The target is chromosome partitioning protein ParB from Machinavirus, possibly a single domain of it: MGTYREGPESTVTHRSHDYSVDALLDIAERHSLVQIPVSRIEWILNETTLDDERVKNADTDYPIIVLHEGSLYIVLDGAHRLAKAVAEGRDTIAAKILVPANLPKPVR

The starting design is a 66-residue minibinder with three helices: SDEVDALRDRVNAVPGKHDPHDPMIRILRRIIAIRRAGDSPENRARIQRLAARLRRLVDRAEARMQ

Here is the predicted structure of the unmutated complex.
Amino acid sequence: MGTYREGPESTVTHRSHDYSVDALLDIAERHSLVQIPVSRIEWILNETTLDDERVKNADTDYPIIVLHEGSLYIVLDGAHRLAKAVAEGRDTIAAKILVPANLPKPVR
Amino acid sequence: SDEVDALRDRVNAVPGKHDPHDPMIRILRRIIAIRRAGDSPENRARIQRLAARLRRLVDRAEARMQ
């Protein structure tokens, strides 16, 4: 059994703070899986340049993580999965929905 | 920036229905998406212009609450 070194932790920025995606996934485990309309969350992709190969290979059955803050639904994890769902013309995508109180301690 | 975060808080505090087609929500969404796309002088300038438009809309909405 070889020794494995993990690469840098994936993070997402929200309100000038960086959050660990691993920490978000841990918290989201306790949340119900829901189907959310793509129309409520696809706006985040309007300015996003994504890797086309990663979009093509994304698993849209794996839930994205969404923050519900005020009147906004904001993708915290799963932008390539969302982009694939949009490209396929899907009406909904599987998600775990968090509120601001659920956010873990930021890493920066 | 602190300014965008403060404007977001003010938008969320305006009572009433904030649907996806509300001009304040549409502008805020654009700002957030541009910030996620990357930090550049061009994107900072775009955000400053959008924030100015958003501020005017929020000011008007808050004035109507009086």
């Amino acid at each position: 059994m070889g020794t494995y070194r993990e690469g840098p932790e994936s993070t997402v920025t929200h309100r000038s703070h960086d959050y660990s995606v691993d920490a978000l996934l841990d918290i989201a485990e306790r949340h119900s899986l829901v189907q959310i309309p793509v129309s409520r969350i696809e706006w985040i992709l309007n300015e996003t340049t994504l890797d086309d190969e990663r979009v093509k290979n994304a698993d849209t059955d794996y839930p994205i993580i969404v923050l519900h803050e005020g009147s906004l639904y904001i993708v915290l994890d799963g932008a390539h999965r969302l982009a694939k769902a949009v490209a396929e013309g899907r009406d909904t995508i599987a998600a775990k929905i968090l509120v601001p109180a659920n956010l873990p301690k930021p890493v920066r | 920036s602190d300014e965008v975060d403060a404007l977001r808080d003010r938008v969320n505090a305006v009572p009433g229905k904030h649907d996806p087609h509300d001009p304040m929500i549409r502008i805020l969404r654009r700002i957030i998406a541009i910030r996620r796309a990357g930090d550049s002088p061009e994107n900072r300038a775009r955000i400053q212009r959008l924030a100015a438009r958003l501020r005017r809309l929020v000011d008007r909405a808050e004035a109507r609450m009086q």

The site spans target strand residues V12 to H14 and L72 to L76, helical W43 and I44, and the nearby charges of R15, E47 and E69. Binder helix 1 lies by R15 and E69, helix 2 crosses W43, I44 and L72, and helix 3 reaches E47. All structures and binding effects here are predictions from computer models, not measurements. Each mutant is compared with the parent sequence, the best design up to that point.

Problem: Binder I34, in helix 2, packs against target E47. Is I34L a predicted upgrade over the parent sequence?

Solution: No, it's a downgrade, and the model cannot place the mutant with confidence. Leucine only shifts the branch point of the side chain, and the contacts do not explain why that matters.

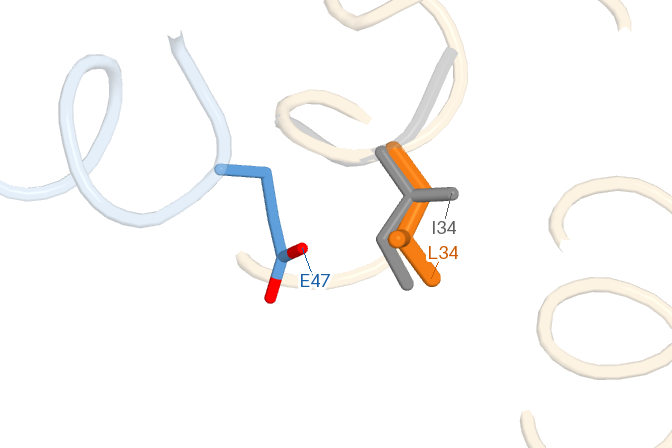
I34L overlaid on the parent's pose near target E47, with the old side chain gray, the new one orange and target residues blue. Only one of the repeated predictions is pictured each time, with dashes for its possible hydrogen bonds; the text goes by what most predictions agree on, which may be fewer bonds.

Problem: Binder R8, in helix 1, forms a salt bridge with target E69 and lies against target R15. Good or bad for predicted binding: R8Q?

Solution: Very good. Q8 hydrogen-bonds to E69, while binder N12, I25 and I32 gain contacts with target G70, L72 and I74, respectively. Relieving the repulsion between two arginines probably outweighs losing the salt bridge. R8Q joins the parent sequence.

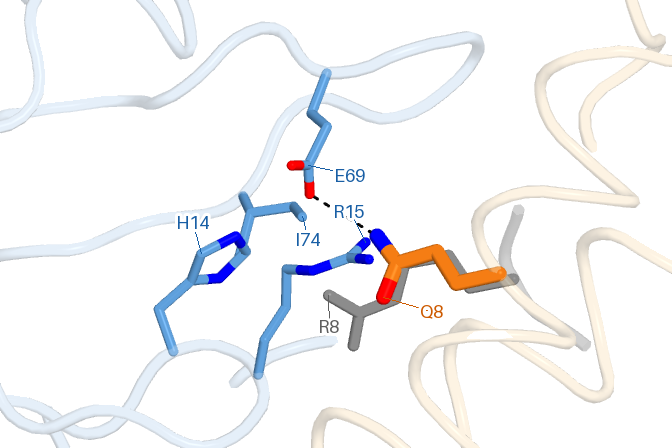
R8Q with target H14, R15, E69 and I74.

Problem: Binder D2, early in helix 1, only grazes target S16. Is predicted binding preserved, improved, or reduced following D2Q?

Solution: Preserved. Glutamine grazes S16 too, so this peripheral charge seems to matter little. The parent keeps D2.

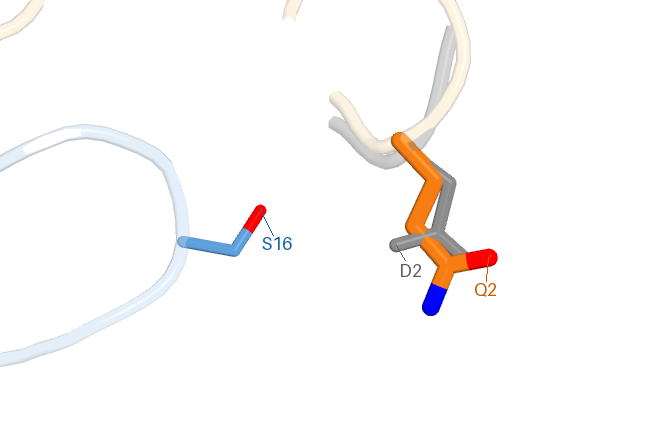
D2Q with target S16.

Problem: Binder N12, in helix 1, rests on target G70. Is N12K a predicted upgrade?

Solution: No, it's a steep downgrade, with no reliable placement on the target. Although target E69 is nearby, a long, positive side chain may fit this tight turn poorly.

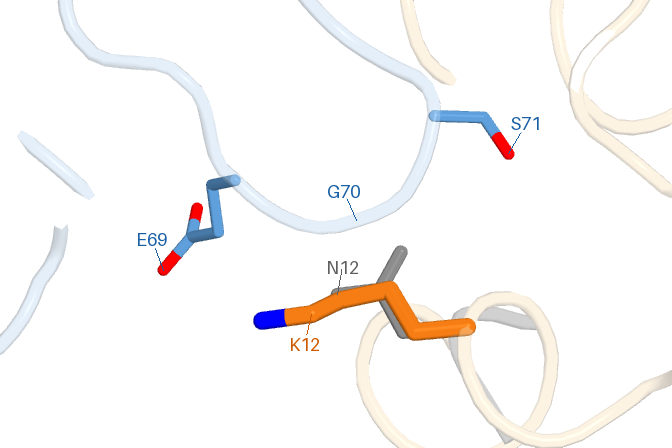
N12K overlaid on the parent's pose near target E69, G70 and S71.

Problem: Binder D9 pairs with target R15, and N12 touches target G70. In helix 2, I25 contacts target L72, and I32 contacts target W43 and I74. Good or bad for predicted binding: D9A, N12K, I25G and I32D together?

Solution: Very bad, and the binding mode is uncertain. N12K is harmful alone, so the others' shares are unknown. Still, they remove a salt bridge, put flexible glycine in a helix and aim a charge at a hydrophobic patch.

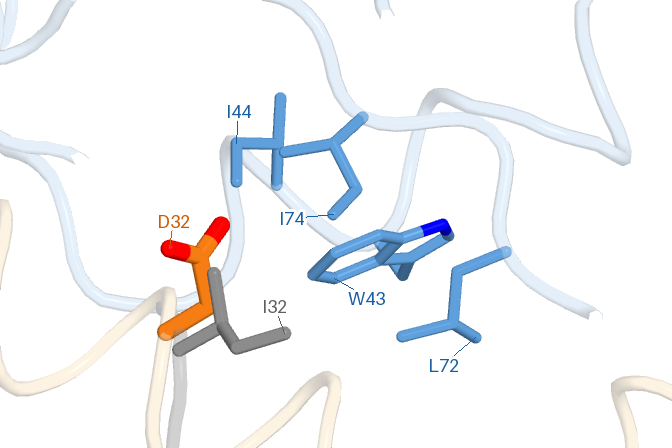
I32D overlaid on the parent's pose near target W43, I44, L72 and I74.

Problem: Binder N12 still rests on target G70. Is predicted binding preserved, improved, or reduced following N12R?

Solution: Greatly reduced, again without a trustworthy complex. Arginine echoes lysine, strengthening the inference that long, positive side chains do not suit this position.

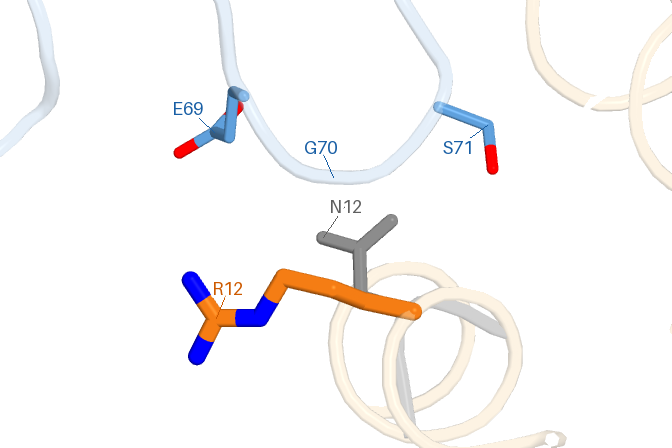
N12R overlaid on the parent's pose near target E69, G70 and S71.

Problem: Binder I32, in helix 2, nestles against target W43 and I74. Is I32F a predicted upgrade?

Solution: No, it's a large downgrade. F32 keeps both partners and reaches target H14 and L72, but its neighbors shift: binder I25 moves from target L72 to S71, and binder R36 leaves target V12. Despite new polar contacts elsewhere, the ring is probably too bulky for the helix to seat well.

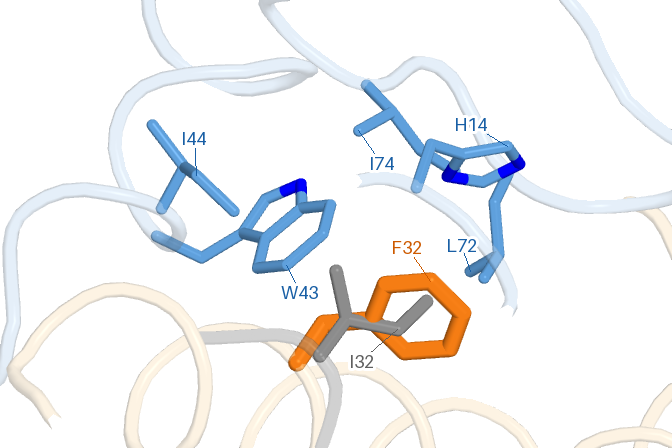
I32F with target H14, W43, I44, L72 and I74.

Problem: Binder Q8 hydrogen-bonds to target E69 and N12 touches target G70, while D2 and R30 brush target S16 and E47, respectively. Good or bad for predicted binding: D2T, Q8I, N12P and R30K together?

Solution: Very bad, with no dependable docking. Proline could disrupt helix 1, and isoleucine cannot hydrogen-bond to E69, but no replacement can be singled out.

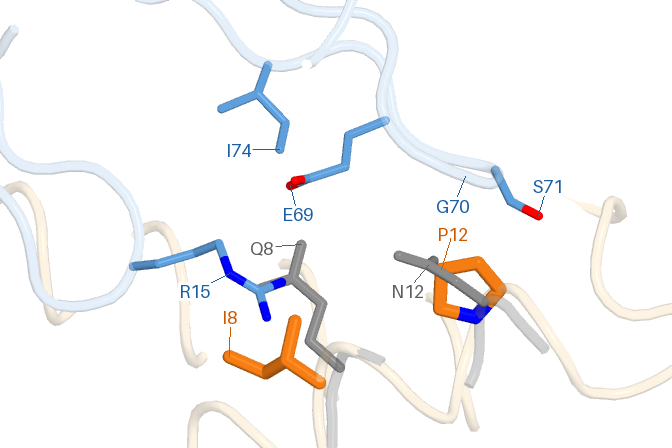
Q8I and N12P overlaid on the parent's pose near target R15, E69, G70, S71 and I74.

Problem: Binder S1, just before helix 1, makes only glancing contact with target S16. Is predicted binding preserved, improved, or reduced following S1D?

Solution: Greatly reduced, and the mutant's placement is doubtful. Such a faint contact does not explain so large an effect.

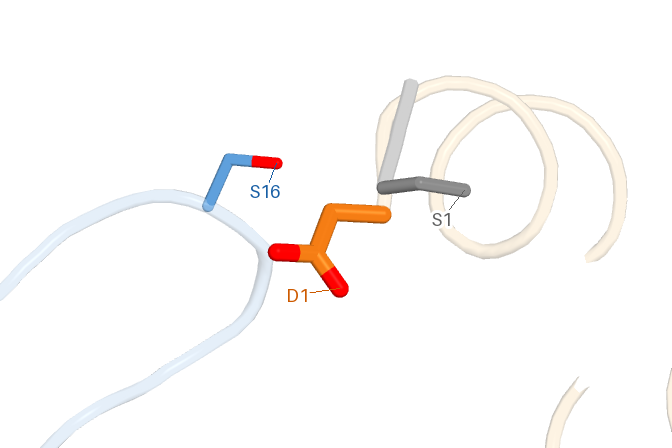
S1D overlaid on the parent's pose near target S16.

Problem: Binder R29, in helix 2, lies against target W43 and L72. Is R29Y a predicted upgrade?

Solution: No, it's a major downgrade. Y29 leaves W43, packs against target L72 and Y73, and hydrogen-bonds to the Y73 backbone. Other contacts form, but binder I32 also loses W43, and binder D5 loses hydrogen bonds to target R15 and S16. The rigid ring appears to pull the binder away from these anchors.

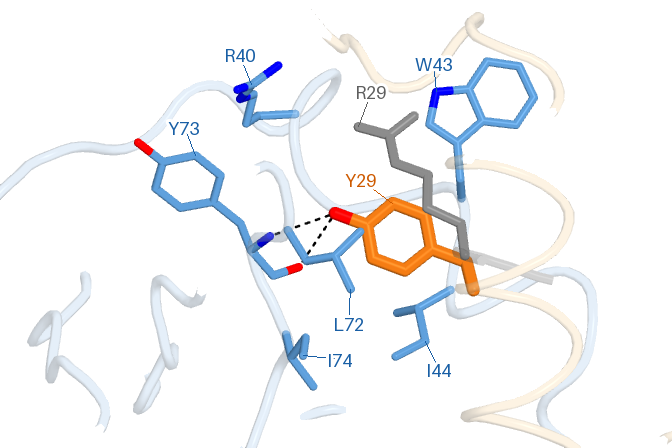
R29Y with target R40, W43, I44, L72, Y73 and I74.

Problem: Binder Q8 hydrogen-bonds to target E69. Good or bad for predicted binding: Q8M?

Solution: Neither good nor bad. Methionine trades the hydrogen bond for packing against target R15. This suggests that glutamine's advantage over arginine comes mainly from shedding the positive charge. The parent keeps Q8.

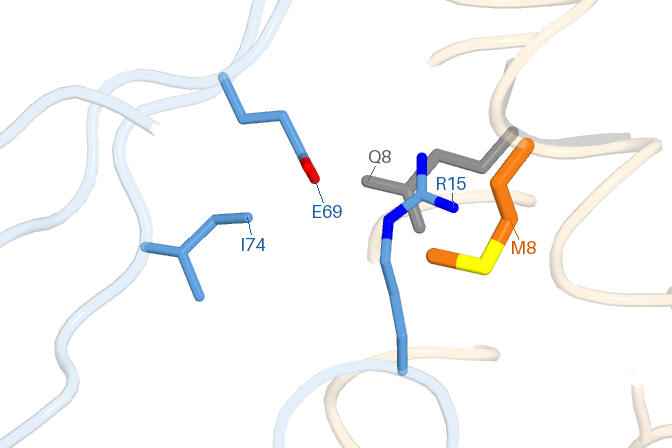
Q8M with target R15, E69 and I74.

Problem: Binder R36, in helix 2, contacts target V12 and I44 and hydrogen-bonds to the backbone of target T13 and V75. Is predicted binding preserved, improved, or reduced following R36Q?

Solution: Improved. Q36 keeps the packing and the V75 bond, though the T13 bond goes and binder I25 loses target L72. A neutral amide is probably easier than a charge to bury among these hydrophobic residues. R36Q is carried forward.

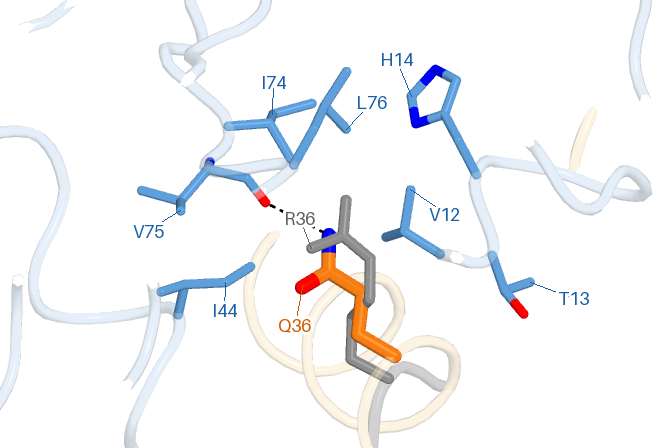
R36Q with target V12, T13, H14, I44, I74, V75 and L76.

Problem: Binder R46, in helix 3, forms a salt bridge with target E47. Is R46Y a predicted upgrade?

Solution: No, it's a sharp downgrade. Tyrosine hardly reaches E47, and binder A37 loses its contact there too. The charge pair likely holds this edge of the interface in place.

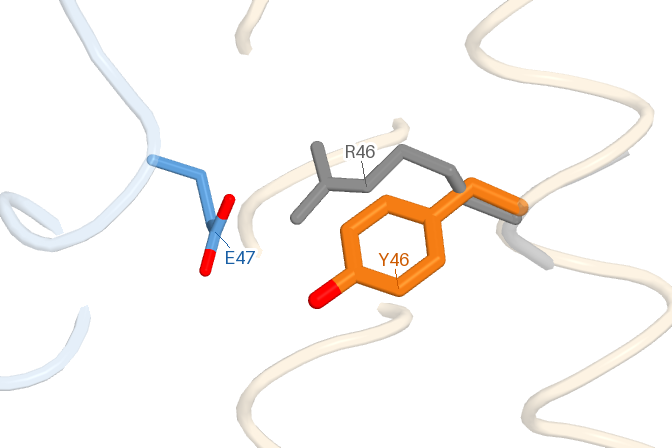
R46Y with target E47.

Problem: Binder N12 touches target G70 and R29 touches target W43, while G16 in a loop and R64 in helix 3 have no lasting target contact. Good or bad for predicted binding: N12L, G16E, R29Q and R64Q together?

Solution: Good. L12 packs against target E69 and L72, Q29 stays on W43, and E16 and Q64 remain clear of the target. Binder D9 now sits near the like charge of E69. New packing or a lower net charge could be helping, but the credit cannot be divided. All four replacements enter the parent sequence.

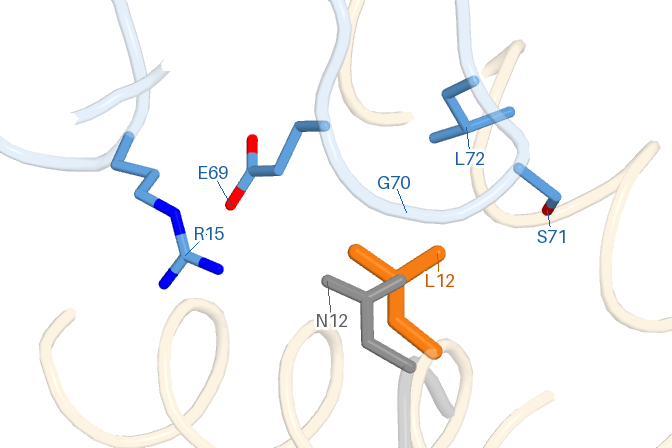
N12L with target R15, E69, G70, S71 and L72.

Problem: Binder L12 packs against target E69 and L72. Is predicted binding preserved, improved, or reduced following L12E?

Solution: Preserved. E12 turns to target G70 and S71, hydrogen-bonding to the serine's backbone and side chain. Binder D2 gains a hydrogen bond to target S16, and binder D9 is no longer close to E69. Polar contacts apparently compensate for the leucine's packing. The parent keeps L12.

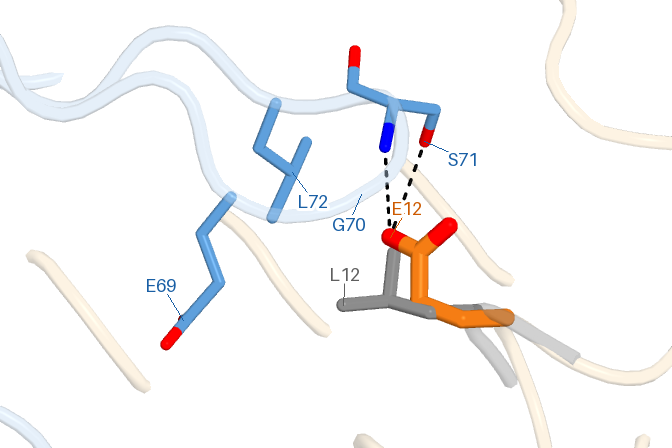
L12E with target E69, G70, S71 and L72.

Problem: Binder D5 hydrogen-bonds to target R15 and S16, and R30 pairs with target E47. Binder Q36 engages target V12, I44 and V75, and A37 touches target T48. Is the combination D5S, R30G, Q36V and A37P a predicted upgrade?

Solution: No, it's a severe downgrade, and no convincing complex emerges. Glycine and proline may destabilize helix 2, and several polar contacts are put at risk, but the individual effects are unresolved.

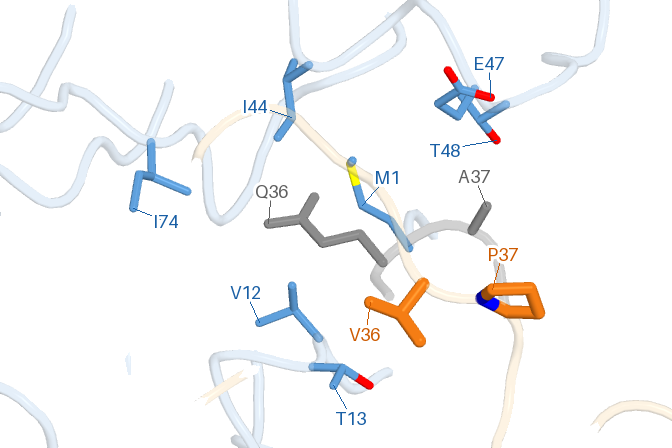
Q36V and A37P overlaid on the parent's pose near target V12, T13, I44, E47, T48 and I74.

Problem: Binder D9, in helix 1, forms a salt bridge with target R15 and lies near target E69. Good or bad for predicted binding: D9N?

Solution: Neither good nor bad. Asparagine hydrogen-bonds to R15, so losing the attraction to R15 may be balanced by losing the repulsion from E69. The parent keeps D9.

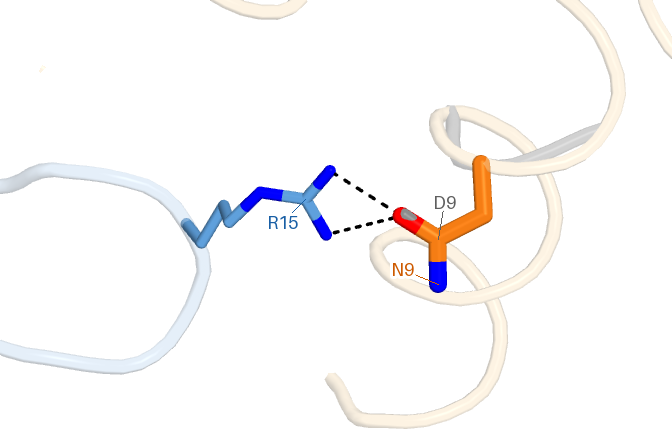
D9N with target R15.

Problem: Binder A33, in helix 2, sits against target I44 and E47. Is predicted binding preserved, improved, or reduced following A33W?

Solution: Greatly reduced. W33 keeps I44 and reaches target V75 and A79, and binder R30 packs against E47. However, binder I32 loses target W43, I34 loses E47, and D5 loses its backbone hydrogen bond to target R15. Tryptophan probably wedges open a spot that alanine fits closely.

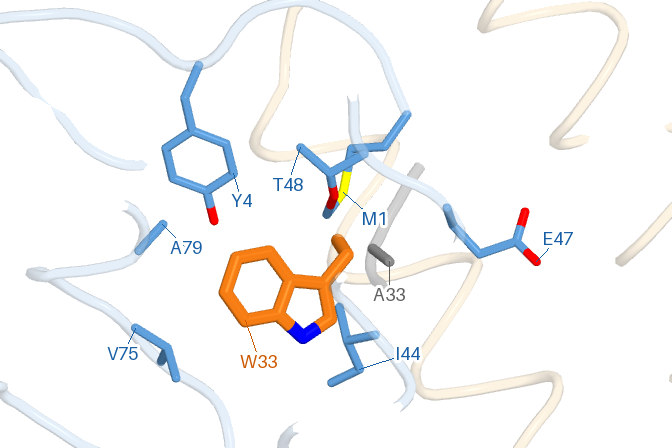
A33W with target I44, E47, T48, V75 and A79.

The best design carries R8Q, N12L, G16E, R29Q, R36Q and R64Q. Its interface is modelled with confidence, and it is predicted to bind far better than the starting design: SDEVDALQDRVLAVPEKHDPHDPMIRILQRIIAIRQAGDSPENRARIQRLAARLRRLVDRAEAQMQ

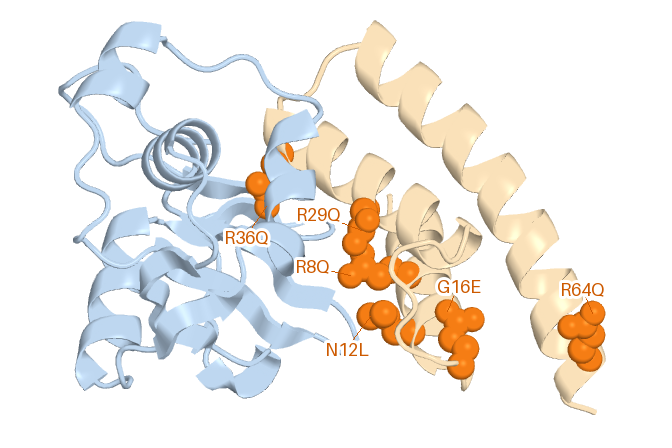
The final complex, with the target pale blue, the binder pale orange and side chains that differ from the start shown as orange spheres.

The predictions favor a closely fitted helix 2: isoleucine at binder position 32 against target W43 and I74, small alanine at 33 against target I44, and isoleucine rather than leucine at 34. At 36 they favor glutamine, which packs against target V12 and I44 while hydrogen-bonding to the V75 backbone. They also favor keeping binder R46 paired with target E47.

In helix 1, they favor neutral glutamine or methionine at position 8 near target R15, aspartate or asparagine at 9, and leucine or glutamate at 12. Binder D5, hydrogen-bonded to target R15 and S16, appears worth keeping, though it is never replaced alone.

The predictions disfavor positive charge at binder positions 8, 12 and 36, aromatic rings at 29, 32, 33 and 46, and, for unclear reasons, aspartate at 1. Glycine and proline within the helices are suspect, but appear only alongside other replacements. On this target, a larger side chain that makes new contacts tends to be a poor predicted trade when it unseats its neighbors.